# Minibinder mutations against Adhaeribacter peptidyl-prolyl cis-trans isomerase

The target is a peptidyl-prolyl cis-trans isomerase from Adhaeribacter.

Target sequence: MLPLKNNLFKVLFSLFLLFGFASCQEEYVDPFDPVKQAADDDALIQEYIARDATIKDYTKTASGLYYIKRQAGTDPQIQSGNTVKAHYIGRFLNGQKFDSSYDKNSPMLVTVDKTGVIKGWTEGLKMMQKGEKATLYIPSALAYGRIGSSNIPPNTVLVFDLEILSVTQ

Starting binder sequence: NMKELYIKLNDGERLKAEVPKEIIDEIEEYAKIQDPKIAIDSYEREEDGTLRLEMSEEIAEKIIKGYGIEVEIIED

Structure prediction before any mutation:
Amino acid sequence: MLPLKNNLFKVLFSLFLLFGFASCQEEYVDPFDPVKQAADDDALIQEYIARDATIKDYTKTASGLYYIKRQAGTDPQIQSGNTVKAHYIGRFLNGQKFDSSYDKNSPMLVTVDKTGVIKGWTEGLKMMQKGEKATLYIPSALAYGRIGSSNIPPNTVLVFDLEILSVTQ
Amino acid sequence: NMKELYIKLNDGERLKAEVPKEIIDEIEEYAKIQDPKIAIDSYEREEDGTLRLEMSEEIAEKIIKGYGIEVEIIED
Repeated sequence: MLPLKNNLFKVLFSLFLLFGFASCQEEYVDPFDPVKQAADDDALIQEYIARDATIKDYTKTASGLYYIKRQAGTDPQIQSGNTVKAHYIGRFLNGQKFDSSYDKNSPMLVTVDKTGVIKGWTEGLKMMQKGEKATLYIPSALAYGRIGSSNIPPNTVLVFDLEILSVTQ
Repeated sequence: NMKELYIKLNDGERLKAEVPKEIIDEIEEYAKIQDPKIAIDSYEREEDGTLRLEMSEEIAEKIIKGYGIEVEIIED
């Protein structure tokens, strides 16, 4: 239908006007500042972690992922190529749930480094063991980034509670 | 190092853009996420670095706006 096409066209013209006044834009300039976004995300995560009395200890990785062990697991530790069955709850920082495998009564199956999941999941799963429960605070660059999804805005930090049900080779 | 990006919308409309390879790489990584809510129907990365996508208008708008991409509508 043409109305949605017209809206897309208007967005394209707005971007063209912002970058110039000549007849042609030969030069691409990325409008996004990834360093600033990463810093803003990290500041938000630290603010929310500091306010959560249930968090006594956490790990912040070099990528900016925050990992909180909630319940210890056992061997094996999850590695690349393992197939993991997990339950999850995805929330925004304000606590609002956007997705849950429990609501669907359907654990997710992930083959690490094969199944396409957000980068924060891939890294976070490799820090976990069979039977473990953990909470991940995931900066937007390790989640859905500047694009977002149909129910997740651009540049949004996500919080996942994970429960590892099984790990197979 | 500019590469071509082609987007086919669900209504059949086709878009073309030229963007840096680094941006193509980021968009391809996004397309690999197997999440029904992303609504990317398919993607193909060609050997010359071209990326071809099929998606909803909603996701296409987010990509175009998020990266500041200038697109051209391809006429039949």

Each effect comes from comparing predicted interfaces, so structures and outcomes alike are computed, not measured.

1. Y30H, K37R, E57A and Y67E: a far worse predicted binder than the starting design, which remains the incumbent. R37 keeps the salt bridge to target D99, and H30 keeps the hydrogen bond to the target G148 backbone. However, A57 leaves target L4, and E67 loses a backbone hydrogen bond to target Y28. The pose shifts, parting binder P20 and I23 from that same tyrosine and binder E26 from target R146. These losses may outweigh the new contacts at 30 and 37, but no single mutation can be blamed.

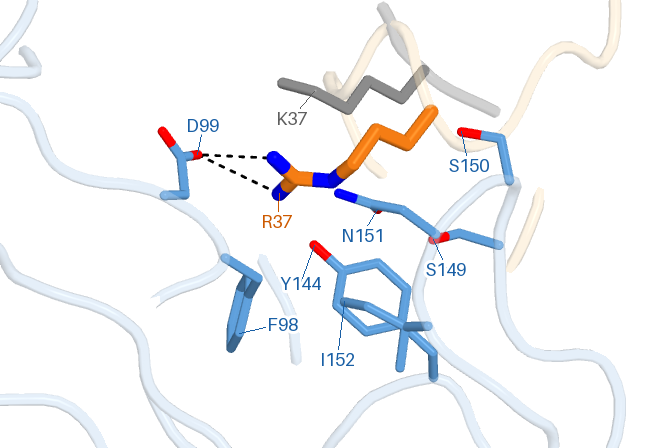
K37R near target F98, D99 and N151, with the old side chain gray, the new one orange and target residues blue. Only one of the repeated predictions is pictured each time, with dashes for its possible hydrogen bonds; the text counts only contacts that most of the models share.

2. Predicted binding verdict for E13Y: steady. Binder E13, on strand 2, has no lasting target contact, while the tyrosine rests against target L4. That extra hydrophobic contact seems to count for little, and the incumbent stays.

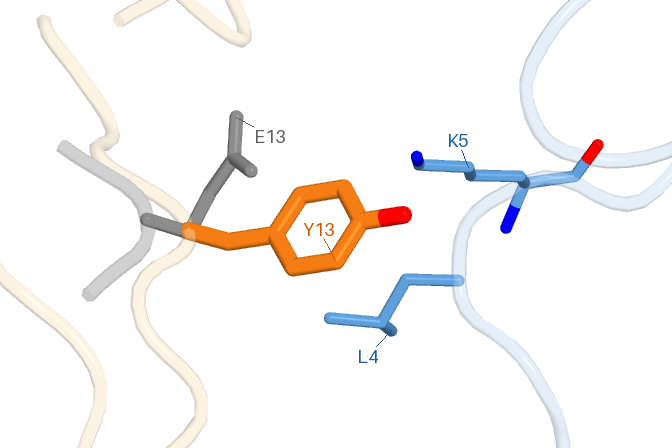
E13Y with target L4 and K5.

3. Once E70Q is introduced, the binder is predicted to be neither tighter nor weaker. This loop glutamate lies against target F16, which the neutral glutamine only grazes, and binder I33 loses touch with target I118. Neither contact appears decisive, and the mutation is not kept.

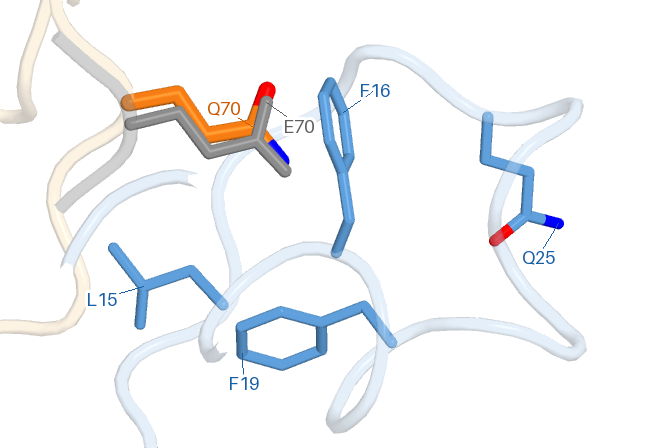
E70Q with target L15, F16 and F19.

4. Carrying Y30F, K32E, G66E and I73A, the binder is greatly impaired in predicted binding relative to the incumbent. Beforehand, Y30 meets target I147 and hydrogen-bonds to target G148, the G66 backbone bonds to target R146, and K32 and I73 make little or no contact. The mutant cannot be placed reliably, so its contacts are unknown. Losing the tyrosine hydroxyl or crowding position 66 could be responsible, and all four mutations are dropped.

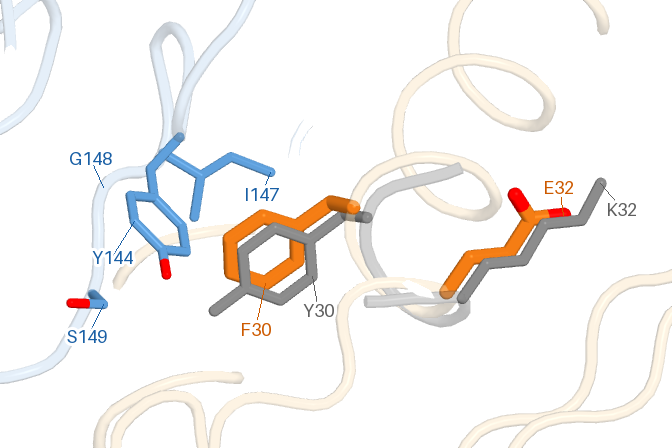
Y30F and K32E with target Y144, I147 and G148.

5. The K62Q mutant looks neither better nor worse than the incumbent in the prediction. On helix 2, K62 hydrogen-bonds to the backbone of target S149, whereas the glutamine bonds to the backbone of target I147 and leans on that residue. One polar contact apparently substitutes for another, and the incumbent stands.

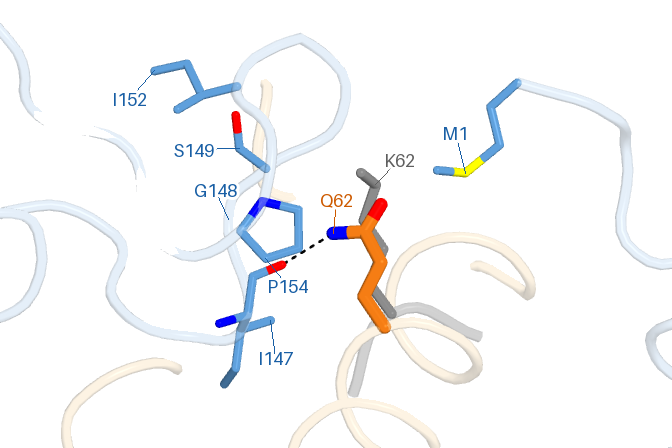
K62Q with target I147, G148 and S149.

6. When I63F and Y67D are introduced into the incumbent, predicted binding is greatly weakened. Both original residues cover target I147, and Y67 also engages target R146 and Y28. No trustworthy pose emerges for the mutant, which is discarded. A bulkier ring at 63 or a short acid at 67 may suit the nonpolar isoleucine poorly.

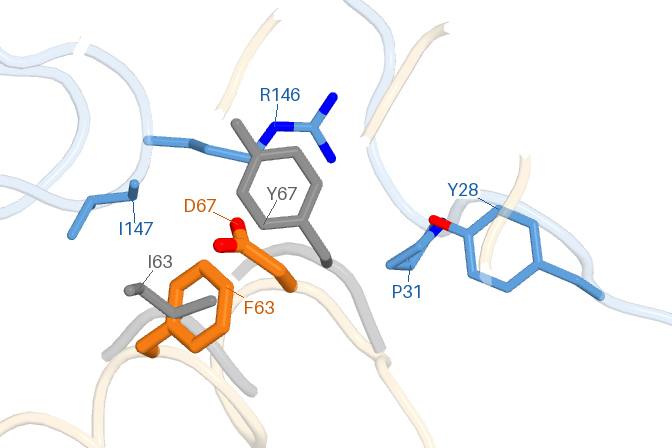
Y67D and I63F laid onto the earlier design's pose, with target Y28, R146 and I147.

7. G66A: a far better predicted binder. Glycine offers only a backbone hydrogen bond to target R146, while alanine nestles against target R146 and I147. Its methyl group probably fills a small gap, and alanine's preference for helices may also steady helix 2. This mutant becomes the incumbent.

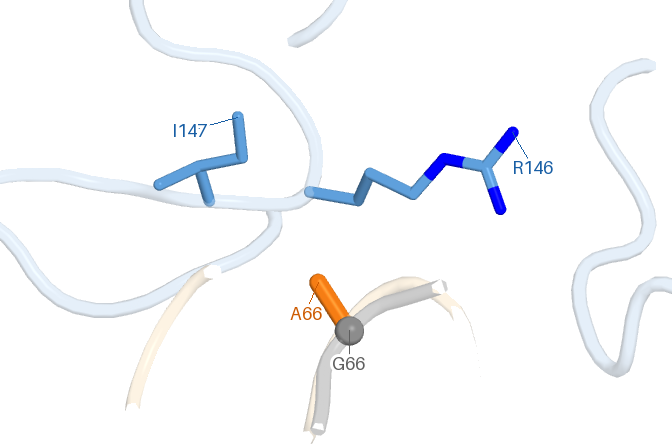
G66A with target R146 and I147.

8. Predicted binding verdict for E18V with D35I: improved. Position 18 makes no steady contact either way. D35 hydrogen-bonds to target Y144, whereas I35 sits against target T115 and W121 and pairs its backbone with target G116. The pose shifts, bringing binder P36 onto target Y88 and Y144, while binder K37 gives up its hydrogen bonds to target S150. A nonpolar loop plausibly suits this aromatic pocket, although D35I is not tested alone. Both mutations join the incumbent.

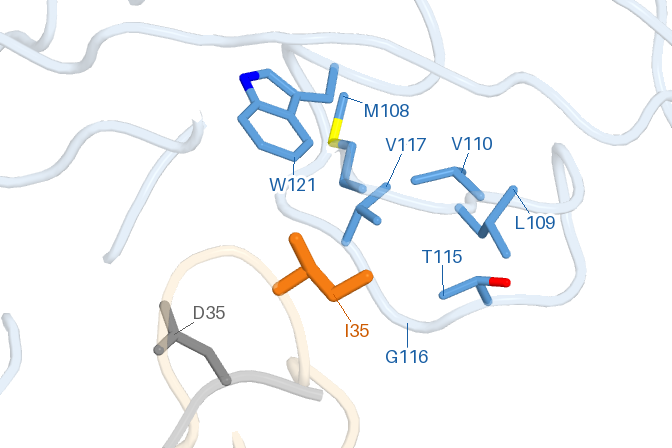
D35I with target T115, G116 and W121.

9. Once D11N, I35T, A66Q and V71T are introduced, the binder is expected to be far weaker. N11 loses a salt bridge to target K5, and T35 trades target T115 and W121 for M108 and V117. Q66 touches target P154 instead of I147, while position 71 still has no stable contact. In the shifted pose, binder P20, I23 and E26 lose their partners, as in mutant 1. Polar replacements at 35 and 66 may disturb the fit, though their effects cannot be separated from the rest. None is kept.

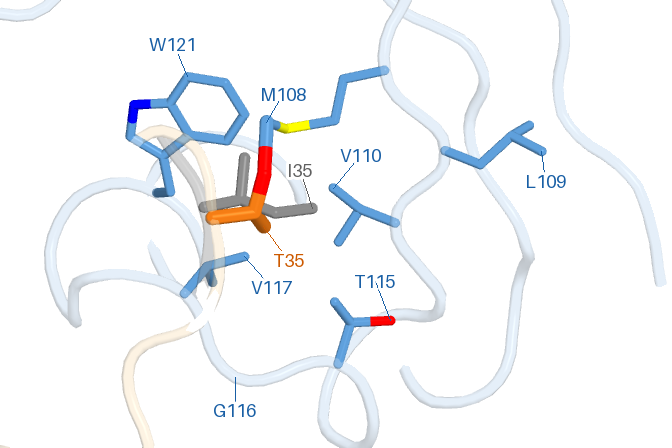
I35T with target M108, V117 and W121.

10. Carrying D11S and I27L, the binder is essentially unchanged in modelled binding. S11 forfeits the salt bridge to target K5, and L27 just brushes target I147, where I27 has no steady contact. The bridge therefore seems dispensable, and its loss is an unlikely explanation for mutant 9. The incumbent stays.

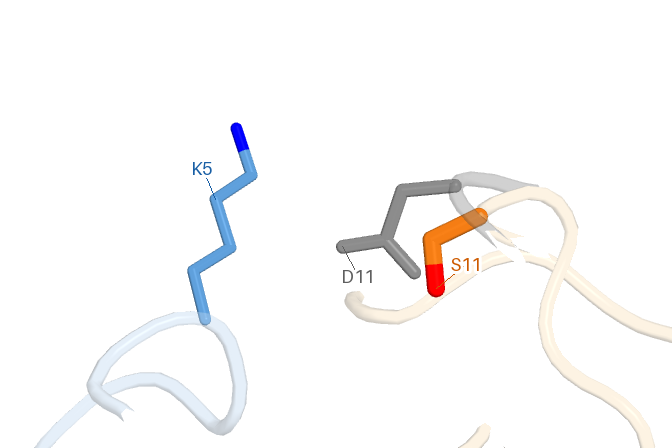
D11S with target K5.

11. The mutant with P20L, K37T, E58L and K62S looks like a far worse binder in the prediction. L20 leaves target Y28, L58 leaves target S150, and S62 loses the hydrogen bond to target S149. K37 has a backbone bond to target Y144 and lies against target N151, but the short threonine only skims that area. The pose moves, and binder I23, E26 and Y67 lose contacts too. The damage is plausibly cumulative, and the set is rejected.

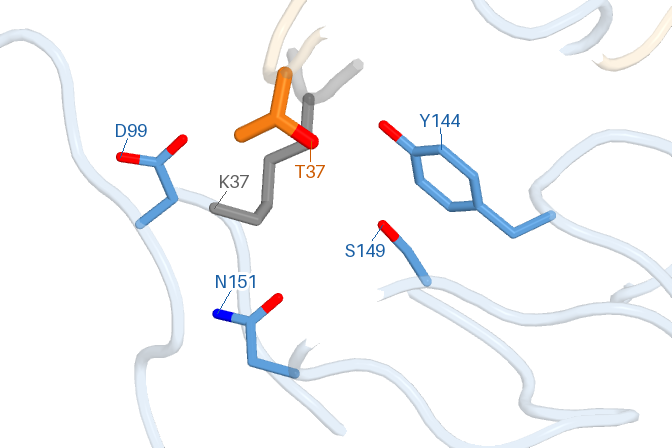
K37T with target D99, Y144, S149 and N151.

12. When I59L and E72F enter the incumbent, computed binding is weakened. I59 rests on target S149, while leucine makes only a glancing contact with target I147, and position 72 has no lasting partner before or after. Isoleucine's branching may fit better here, but binder Q34, P36 and I38 gain contacts, so the contacts do not fully explain the decline. Neither mutation is retained.

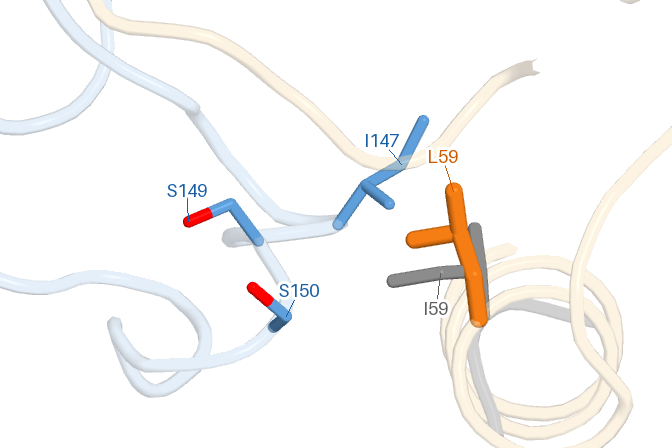
I59L with target I147, S149 and S150.

13. E29D, K37F, I69L and E70K: a better predicted binder. F37 keeps the lysine's backbone bond to target Y144 and spreads its packing from target N151 to F98, D99, Y144 and I152. K70 reaches target F19, while D29 and L69 only graze target K119 and Y28, respectively. Binder I35 exchanges target T115 for V117 and adds a backbone bond to target I118. A ring among aromatic and aliphatic neighbours is a plausible source of the gain, but no mutant isolates it. All four mutations are carried forward.

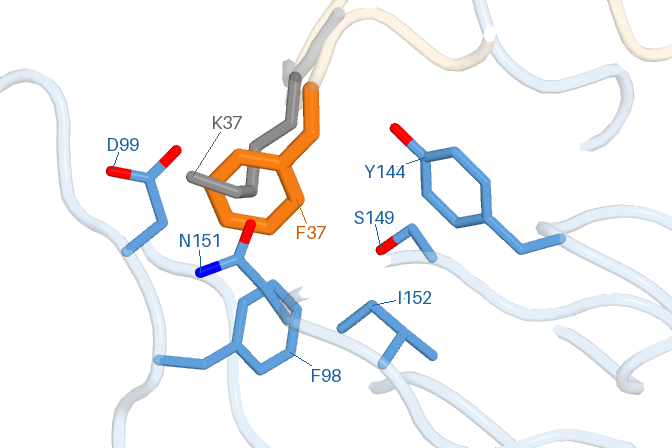
K37F with target F98, D99, Y144, N151 and I152.

14. Predicted binding verdict for E4N, E22K, P36I and E54K: greatly worsened. Positions 4, 22 and 54 lack steady contacts in either form. P36 is enclosed by target Y88, I118, W121, Y144 and F160, and isoleucine holds none of them. The pose shifts, breaking the backbone bonds from binder Q34 and I35 to target G116, along with the binder E26 salt bridge. Proline loss is the main suspect, though the charge changes may contribute. The incumbent is unchanged.

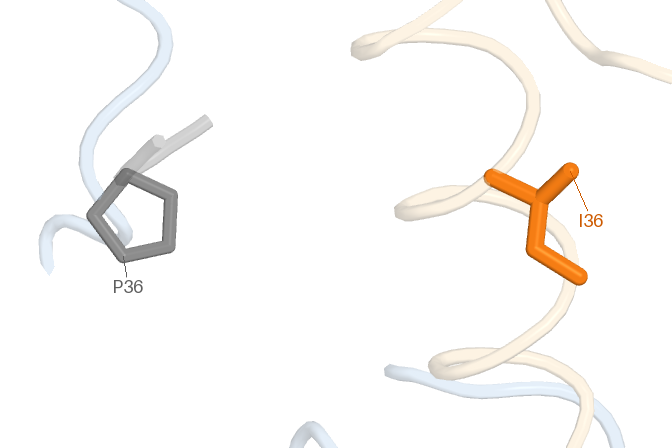
P36I, with the old binder laid onto the new pose and no target residue close enough to draw.

15. Once P36V is introduced, the binder becomes far weaker in the prediction. Valine gives up all of proline's pocket contacts and merely brushes target M108, while binder I35 loses its backbone bond to target I118 and its contact with target W121. Since valine and isoleucine are both nonpolar, proline's compact ring and constrained backbone probably matter more than hydrophobicity alone. The mutation is dropped.

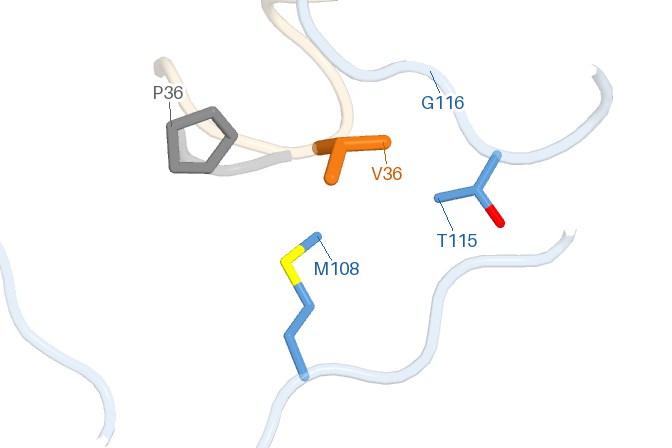
P36V, with the old binder laid onto the new pose, beside target M108, T115 and G116.

The best design is mutant 13, which carries E18V, E29D, D35I, K37F, G66A, I69L and E70K. It is predicted to bind far better than the starting design, with a confidently modelled interface.

Final binder sequence: NMKELYIKLNDGERLKAVVPKEIIDEIEDYAKIQIPFIAIDSYEREEDGTLRLEMSEEIAEKIIKAYGLKVEIIED

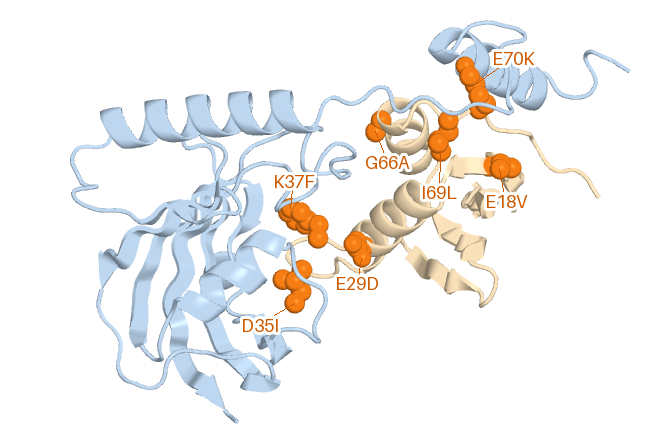
The final complex, with the target pale blue, the binder pale orange and side chains that differ from the start as orange spheres.

The predictions favor a hydrophobic binder loop in the target's aromatic pocket. Proline at 36 is its centre, flanked by isoleucine at 35 against target W121 and phenylalanine at 37 against target F98 and Y144, though both flanking residues arrive alongside other mutations. Backbone hydrogen bonds tie this loop to target G116, I118 and Y144.

They also favor close packing around target R146 and I147, with a small alanine at binder 66 supported by binder Y30, I63 and Y67. The best design keeps binder P20 and I23 on target Y28, acidic binder E26 on target R146, and binder I59 on target S149. Binder positions 11, 13 and 70 appear tolerant, and 62 accepts glutamine. The predictions argue most clearly against replacing binder P36 and, less certainly because these mutations come in groups, against acids at 67, long polar residues at 66 and threonine at 35 or 37.